User: The target is phosphoribosylformylglycinamidine synthase subunit PurS.

Target sequence: MGRGTVCVYLKEGMHDPEGEKIKEALCLLGFNNITKVRVGKLYQIELEEATSNAITAACEALLVNPVIERYEILEIEE

Starting antibody Fv, numbered sequentially along each chain: VH: EVKLHQSGAELVNPGASVKISCKAPGYFFILYTIEWVKQRPGHGLEWIGEIKIRKGKTNYNEKFKDKATFTADTSSNTAYMQLSSLTSDDSAVYYCAKSYQFYWGQGTTVTVSS VL: DIELTQSPSSMYASLGERVTITCKASQDIDNDLNWFQQKPGKSPKTLIYHADILEDGVPSRFSGSGSGQDYSLIISSLEFEDMGIYYCLQDYSIPLTFGGGTKLELK

The two are predicted to dock like this:
């Protein structure tokens, strides 16, 4: 049993509607000095053989939209 | 993009030791694998070894197993490489890099005085 | 250890020219091949990982191809800023190993 860990981010300059809504909610709760919130995803993928190739393939096939997102492979545990 | 910041240049005496730092940003440092690489003019690039931060597992190139020692401090997000028993052959630029989408530090020049 | 044989060791090319640099591995490395550019006095900059995936922020004139033992870096239309030394690196197995480098100079 292996595991791959990947973080997916919006590219610099991309609009982040979820981040905007979170910023607005925080401002309503009194956090008025917050100027920006950016949201991303972290995937932990468990598979029988965790390789860089398998994790890269999943990212390129589905997990990452290359038009608006970039990704970072954080860890591969075999 | 991950930016790795290395400690500054070192001028050291033969037989001494030096410790090079590699500071990573962010909260993901504990998940990283840090690669260490040596570059000498005219000799290309040589992999020294790696450290997998979360478990502290190290893998050394056989050529460097008696030369280099890797450690890490997770509270400061910093990996270290110590080079021991320095000789003129150890004069080089040393890089750290984050595996799997190799993000490189700026390099640390070590000069062993003759 | 896996040996990477890079060709050519140096070359001259004109602006706008298509440039191809090759890297041959001593065994199948299953696309675990990376390409870096290094300019004088600078640290390496990753261009391509996993043989053919362009790193974010790298100009689209760069591409990678190949499989098994035979890999190529292609610059579709050479620009002045592309001068430097190019290296391949395999991360299929430890020890990680590098190609000997290709110095690219303006003709």
């Amino acid at each position: 049993m292996g595991r791959g860990t990947v973080c997916v981010y919006l590219k610099e300059g991309m609009h982040d509607p979820e981040g905007e809504k979170i910023k607005e909610a925080l401002c309503l709760l009194g956090f008025n000095n917050i100027t920006k919130v950016r949201v991303g995803k972290l995937y932990q993928i468990e598979l029988e053989e965790a390789t860089s190739n398998a994790i890269t393939a999943a990212c390129e096939a589905l997990l990452v939209n290359p038009v608006i997102e970039r990704y970072e492979i954080l860890e591969i545990e075999e | 993009e991950v930016k790795l910041h290395q400690s500054g240049a070192e001028l050291v005496n033969p037989g001494a030791s030096v410790k090079i730092s590699c500071k990573a940003p962010g909260y993901f440092f504990i998940l990283y694998t840090i690669e260490w690489v040596k570059q000498r003019p005219g000799h290309g690039l040589e992999w020294i070894g790696e450290i997998k931060i979360r478990k502290g597992k190290t893998n050394y190139n056989e050529k460097f197993k008696d030369k280099a020692t890797f450690t890490a401090d997770t509270s400061s997000n910093t990996a270290y490489m110590q080079l021991s028993s320095l000789t003129s052959d150890d004069s080089a630029v040393y890089y750290c890099a984050k595996s799997y989408q190799f993000y490189w530090g700026q390099g640390t020049t070590v000069t062993v005085s003759s | 250890d896996i040996e990477l044989t890079q060709s050519p060791s140096s070359m001259y090319a004109s602006l706008g020219e298509r440039v191809t640099i090759t890297c041959k591995a001593s065994q199948d490395i299953d696309n675990d091949l990376n390409w870096f550019q290094q300019k004088p006095g600078k640290s390496p900059k990753t261009l391509i990982y996993h043989a053919d995936i362009l790193e974010d922020g790298v100009p689209s004139r760069f591409s990678g191809s190949g499989s098994g033992q035979d890999y190529s870096l292609i610059i579709s239309s050479l620009e002045f800023e592309d001068m430097g030394i190019y290296y391949c690196l395999q991360d299929y197995s430890i020890p990680l190993t590098f190609g000997g480098g290709t110095k690219l100079e303006l003709k």

Every structure and outcome here is a model's prediction, untested by experiment.

Does VH S99T + VL Y49R leave binding better or worse than the starting template?

Expert: Neither; predicted binding is about equal, so the template stays. VL R49 hydrogen-bonds to and rests against target Y71, as the tyrosine does. VH T99 gives up only a faint contact with target I73.

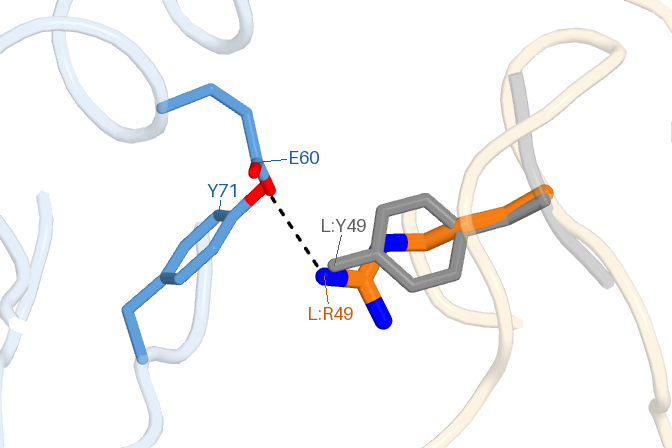
VL Y49R near target E60 and Y71, with the old side chain gray, the new one orange and target residues blue. Here and below, any dashes link polar atoms that lie close in one sampled model; the text goes by what most predictions agree on, which may be fewer bonds.

User: Is VH Y32R + K98N + Q101Y better, worse or the same?

Expert: Worse, by prediction, with no reliable placement on the target. In the template, VH Y32 hydrogen-bonds to target E72, VH K98 forms a salt bridge with it, and VH Q101 hydrogen-bonds to the backbone of target Y71 and I73. Disturbing this polar network probably hurts, though no single mutation can be blamed.

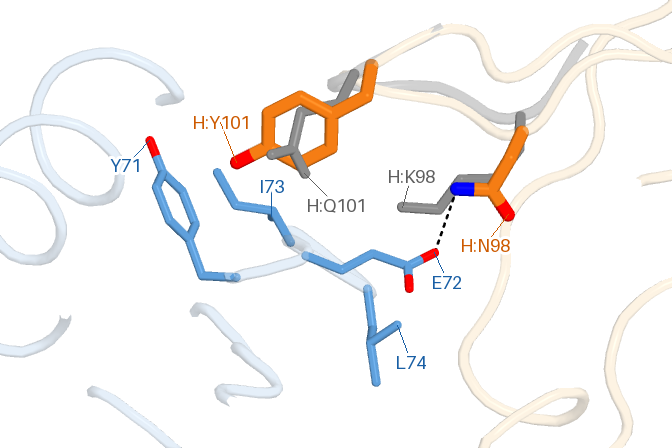
VH Q101Y and K98N near target Y71, E72, I73 and L74.

User: How does VH Q101F alone affect the favourability of binding?

Expert: It is predicted to go down, and the binding arrangement becomes uncertain. Phenylalanine's side chain cannot replace the glutamine's hydrogen bonds to the target backbone, and its ring may crowd that strand.

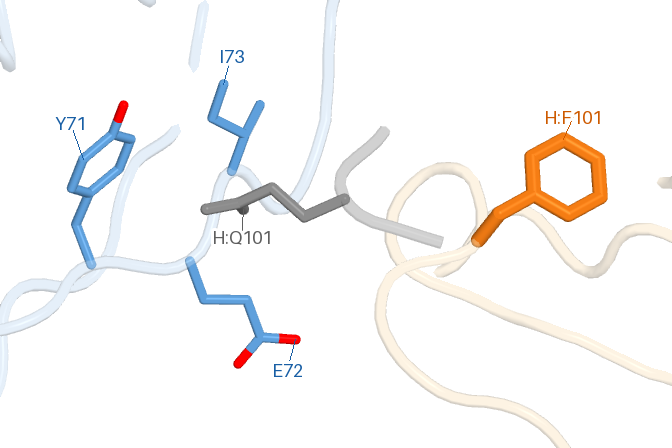
VH Q101F, laid onto the template's pose, near target Y71, E72 and I73.

User: How does VL D30K fare against the template?

Expert: About equally in the model, so it is not kept. This CDR-L1 position loses its side-chain hydrogen bond to target N53 but keeps the backbone one, suggesting that its charge matters little.

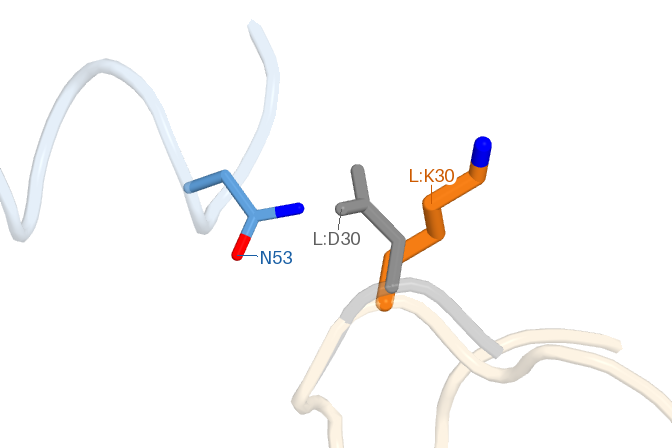
VL D30K beside target N53.

User: Were the binder to carry VH F28I, how would it do?

Expert: Likely worse, the model says. VH F28, in CDR-H1, lies against target C7, L42 and L74, while the isoleucine variant finds no convincing fit. A smaller, branched side chain may cover this hydrophobic patch poorly.

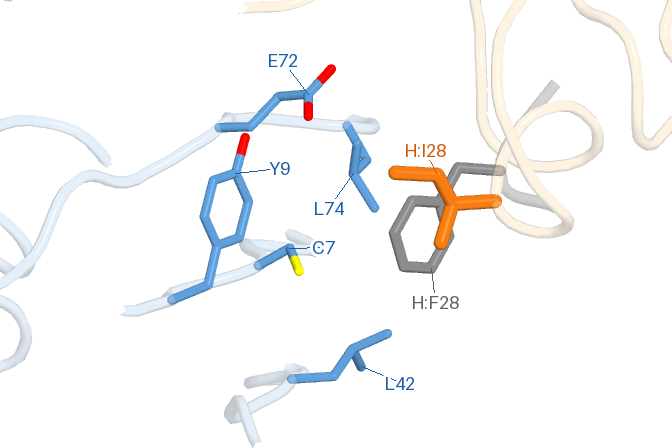
VH F28I near target C7, Y9, L42, E72 and L74.

User: Tighter or looser binding after VH Y27W?

Expert: Predicted tighter, making this the new template. The tyrosine has no lasting target contact, whereas the tryptophan rests against target K36 and R38 and its backbone hydrogen-bonds to target E12. The broad ring plausibly suits those long side chains.

The pose also shifts. VH F28 leaves target C7 and L74 for Y9, and VH L31 trades target E75 for C7 and Y9.

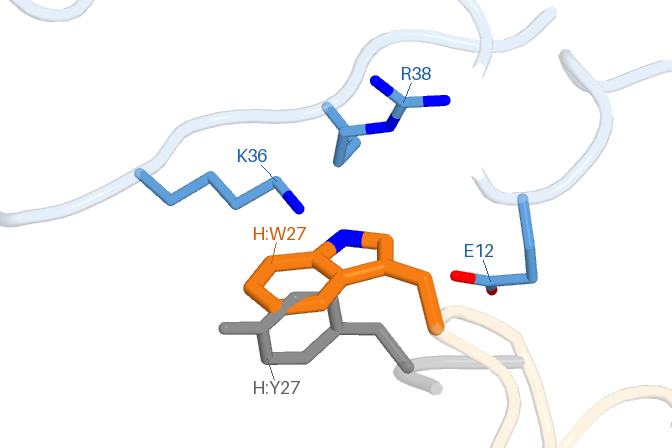
VH Y27W near target E12, K36 and R38, with the old binder laid onto the new pose.

User: Does VH W27Y + L31R + R54K leave binding better or worse?

Expert: Worse in the prediction, with no dependable pose. It removes the new tryptophan, puts a charge where VH L31 meets target C7, Y9, E72 and L74, and shortens VH R54, which pairs with target E75. Any of these could contribute.

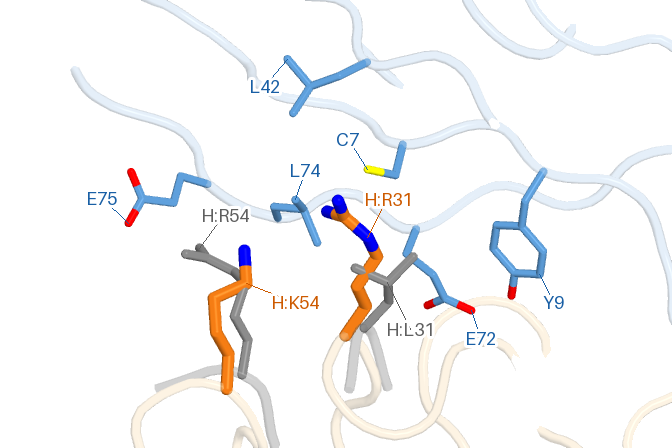
VH L31R and R54K, laid onto the template's pose, near target C7, Y9, L42, E72, L74 and E75.

User: Is VH R54M + K55R + S99H better, worse or the same?

Expert: Predicted worse, and the binder cannot be placed with confidence. In the template, VH R54 and K55 of CDR-H2 form salt bridges with target E75, while VH S99 only grazes target E72. Altered charge pairing or histidine's bulk might be responsible.

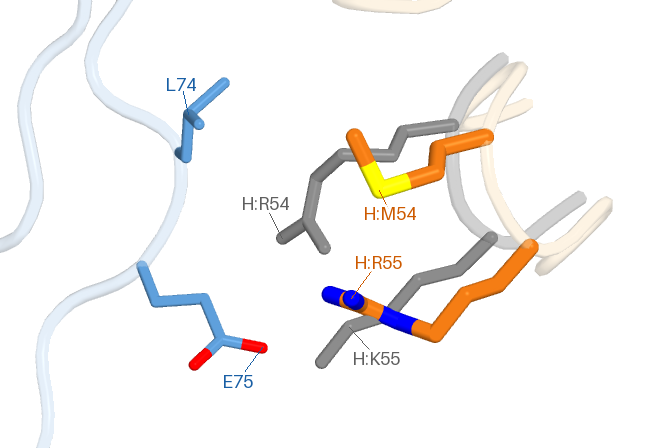
VH R54M and K55R, laid onto the template's pose, near target L74 and E75.

User: What does VH F28W + Y100R + Y103F do to the favourability of binding?

Expert: It goes up in the model, and all three enter the template. VH W28 keeps target Y9 and also reaches V39. In CDR-H3, VH R100 swaps contact with target I73 for a hydrogen bond to T56. VH F103 still leans on target R70 but loses its hydrogen bond, while VL E55 gains a salt bridge to that arginine. The credit cannot be divided.

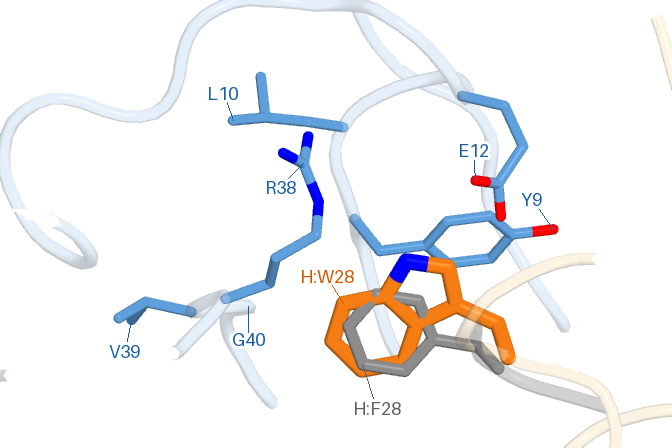
VH F28W near target Y9, L10, E12, R38, V39 and G40.

User: How does VH R54T fare?

Expert: About equally, as computed, so the template is unchanged. Threonine makes no lasting contact, and both VH 54 and VH K55 lose their salt bridges to target E75. Those pairings apparently add little here.

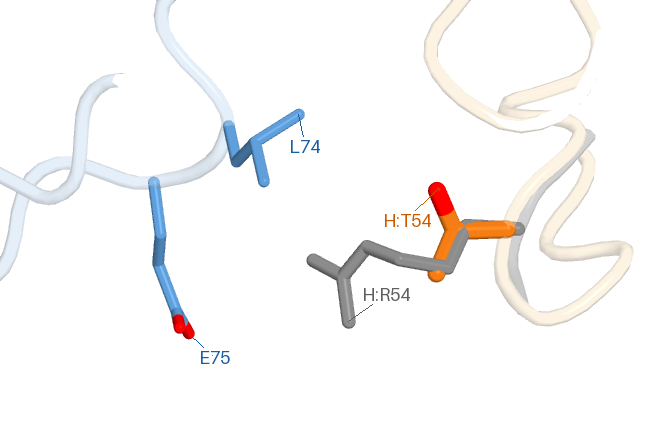
VH R54T near target L74 and E75.

User: How would a binder carrying VH Y32W + VL N31Y do?

Expert: Likely better, by prediction, and both carry forward. Each replaces a glancing contact: VH W32 hydrogen-bonds to target Y9 and lies against E72, while VL Y31 settles against target N53. VH R100 gains a hydrogen bond to target Y71, and VL E55 loses its salt bridge. The larger rings may fill spare room, though neither is tried alone.

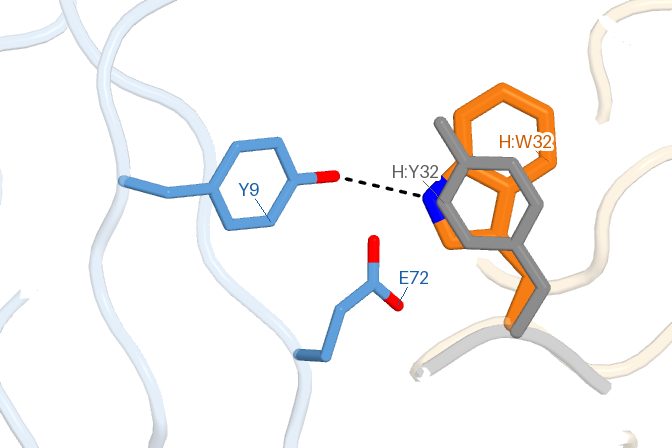
VH Y32W near target Y9 and E72.

User: Tighter or looser after VH G26A?

Expert: Tighter in the model, so it joins the template. Glycine only brushes target E12, whereas alanine sits against it, and VH W28 now reaches target G40. The methyl group may both fill a gap and steady CDR-H1.

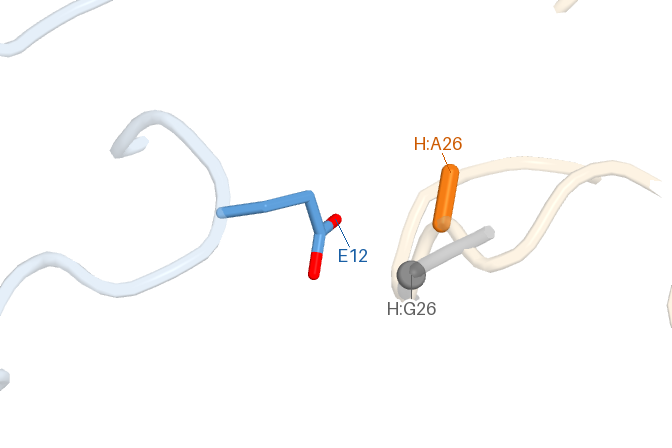
VH G26A beside target E12.

User: Does VH L31F + R100L leave binding better or worse?

Expert: Worse, as predicted. VH F31 keeps target C7 and L74 but loses Y9 and E72. VH L100 touches target Y71 and E72 but cannot make arginine's hydrogen bonds to T56 and Y71. Either loss could matter, and new contacts from VH V2 to target E12 and VL Y49 to target E60 apparently do not compensate.

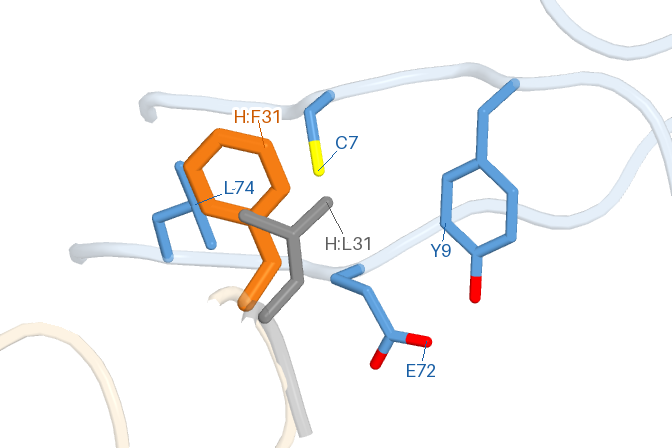
VH L31F near target C7, Y9, E72 and L74.

User: Is VH W32Y + VL I53L better, worse or the same?

Expert: The prediction is worse, despite some new contacts elsewhere. VH Y32 loses the hydrogen bond to target Y9, and VH W28 slips off target G40. VL L53 meets target E60 just as isoleucine does, so the tryptophan's removal is the likelier cause.

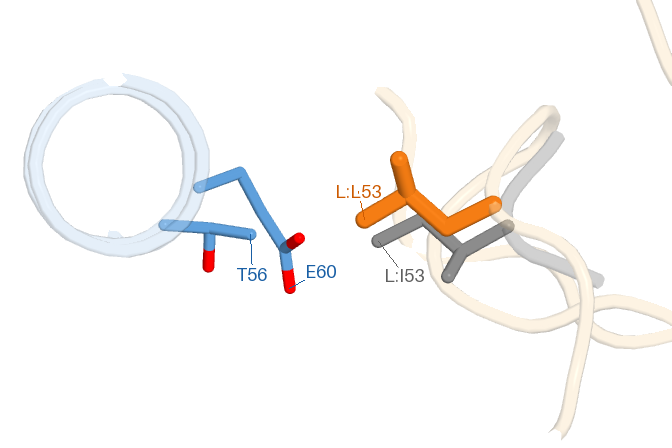
VL I53L near target T56 and E60.

User: How is the favourability of binding affected by VH R54N + R100Q?

Expert: It is essentially unaffected in the model, and the template stays. VH N54 gives up the salt bridge to target E75. VH Q100 trades hydrogen bonds with target T56 and Y71 for ones with E72 and the I73 backbone, while VH Q101 regains its bond to the target Y71 backbone. Replacement polar contacts may offset the losses.

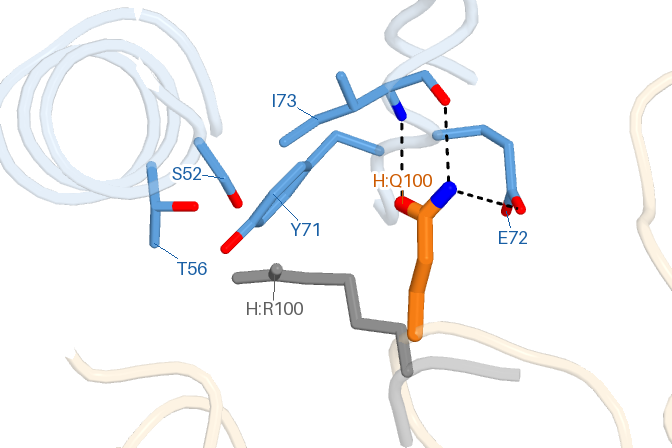
VH R100Q near target S52, T56, Y71, E72 and I73.

User: How does VH W28F + VL Y31N fare?

Expert: It is predicted to fare worse. VH F28 keeps target Y9 and R38 but no longer reaches V39 or G40, and VL N31 only skims target N53. Both reversions shrink the contact surface, which probably explains the drop.

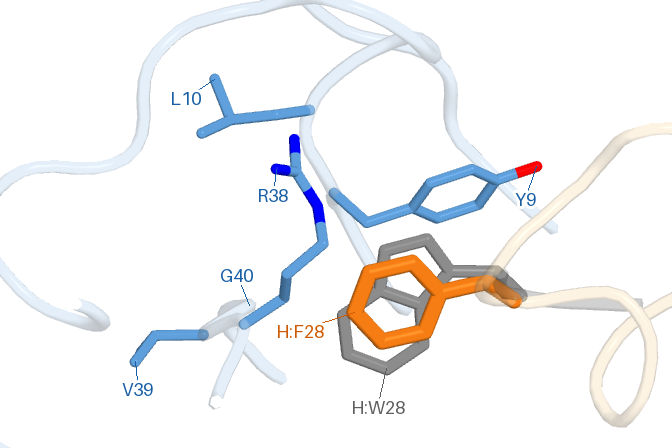
VH W28F near target Y9, L10, R38, V39 and G40.

User: Were the binder to carry VH R54W + VL D52N, how would it do?

Expert: Likely better, in the prediction, and both are kept. VH W54 exchanges the salt bridge to target E75 for hydrophobic contact with L74. VL 52 has no stable target contact before or after, so the tryptophan is the more evident explanation, though removing a negative charge could also help.

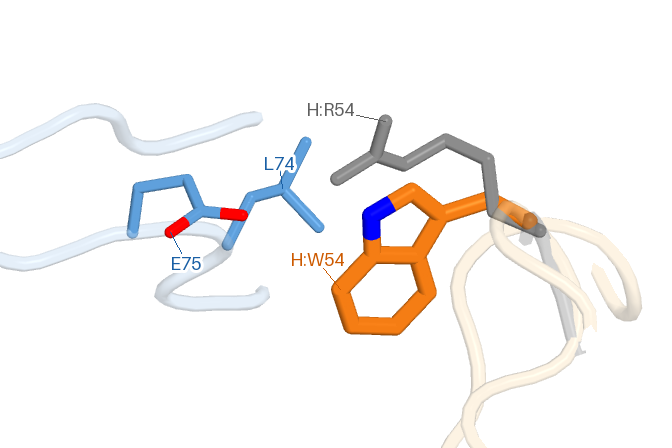
VH R54W near target L74 and E75.

User: Which design is best overall, and what does this target want?

Expert: That last variant, which is predicted to bind far better than the start. It carries VH G26A + Y27W + F28W + Y32W + R54W + Y100R + Y103F and VL N31Y + D52N.

Final sequences: VH: EVKLHQSGAELVNPGASVKISCKAPAWWFILWTIEWVKQRPGHGLEWIGEIKIWKGKTNYNEKFKDKATFTADTSSNTAYMQLSSLTSDDSAVYYCAKSRQFFWGQGTTVTVSS VL: DIELTQSPSSMYASLGERVTITCKASQDIDYDLNWFQQKPGKSPKTLIYHANILEDGVPSRFSGSGSGQDYSLIISSLEFEDMGIYYCLQDYSIPLTFGGGTKLELK

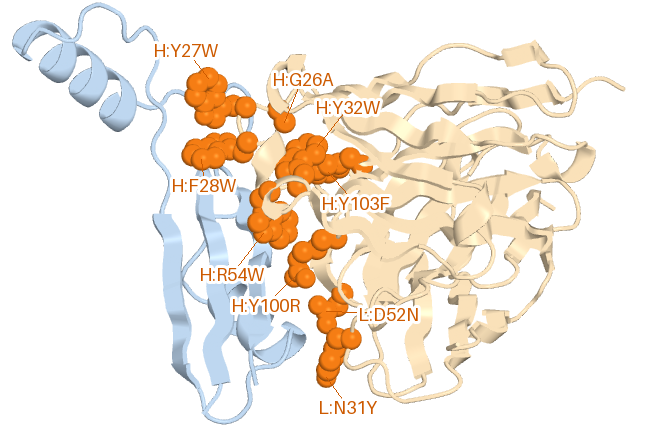
The whole final complex, with the target pale blue, the binder pale orange and side chains that differ from the start as orange spheres.

The predictions favor broad aromatic coverage from CDR-H1: VH W27 against target K36 and R38, VH W28 across target Y9 and R38 to G40, and VH W32 hydrogen-bonding to target Y9. Beside them, small VH A26 meets target E12, and VH L31 fits among target C7, Y9, E72 and L74. Rings also appear to suit VH 54 at target L74, VH 103 at target R70 and VL 31 at target N53. Only VH W27 and A26 show their benefit as single mutations.

Polar contacts complete the modelled interface. VH K98, VH K55 and VL D56 pair with target E72, E75 and K11 respectively, VL H50 hydrogen-bonds to target N53, and VH 100 seems to prefer a hydrogen-bonding side chain such as arginine or glutamine. Charge looks dispensable at VH 54, and reversible at VL 30.

The predictions argue against smaller side chains at VH 28 and aromatics at VH 101. Less certainly, since these mutations come in combinations, they discourage undoing VH W27, VH W32 or VL Y31, replacing VH L31 with arginine or phenylalanine, or putting leucine at VH 100.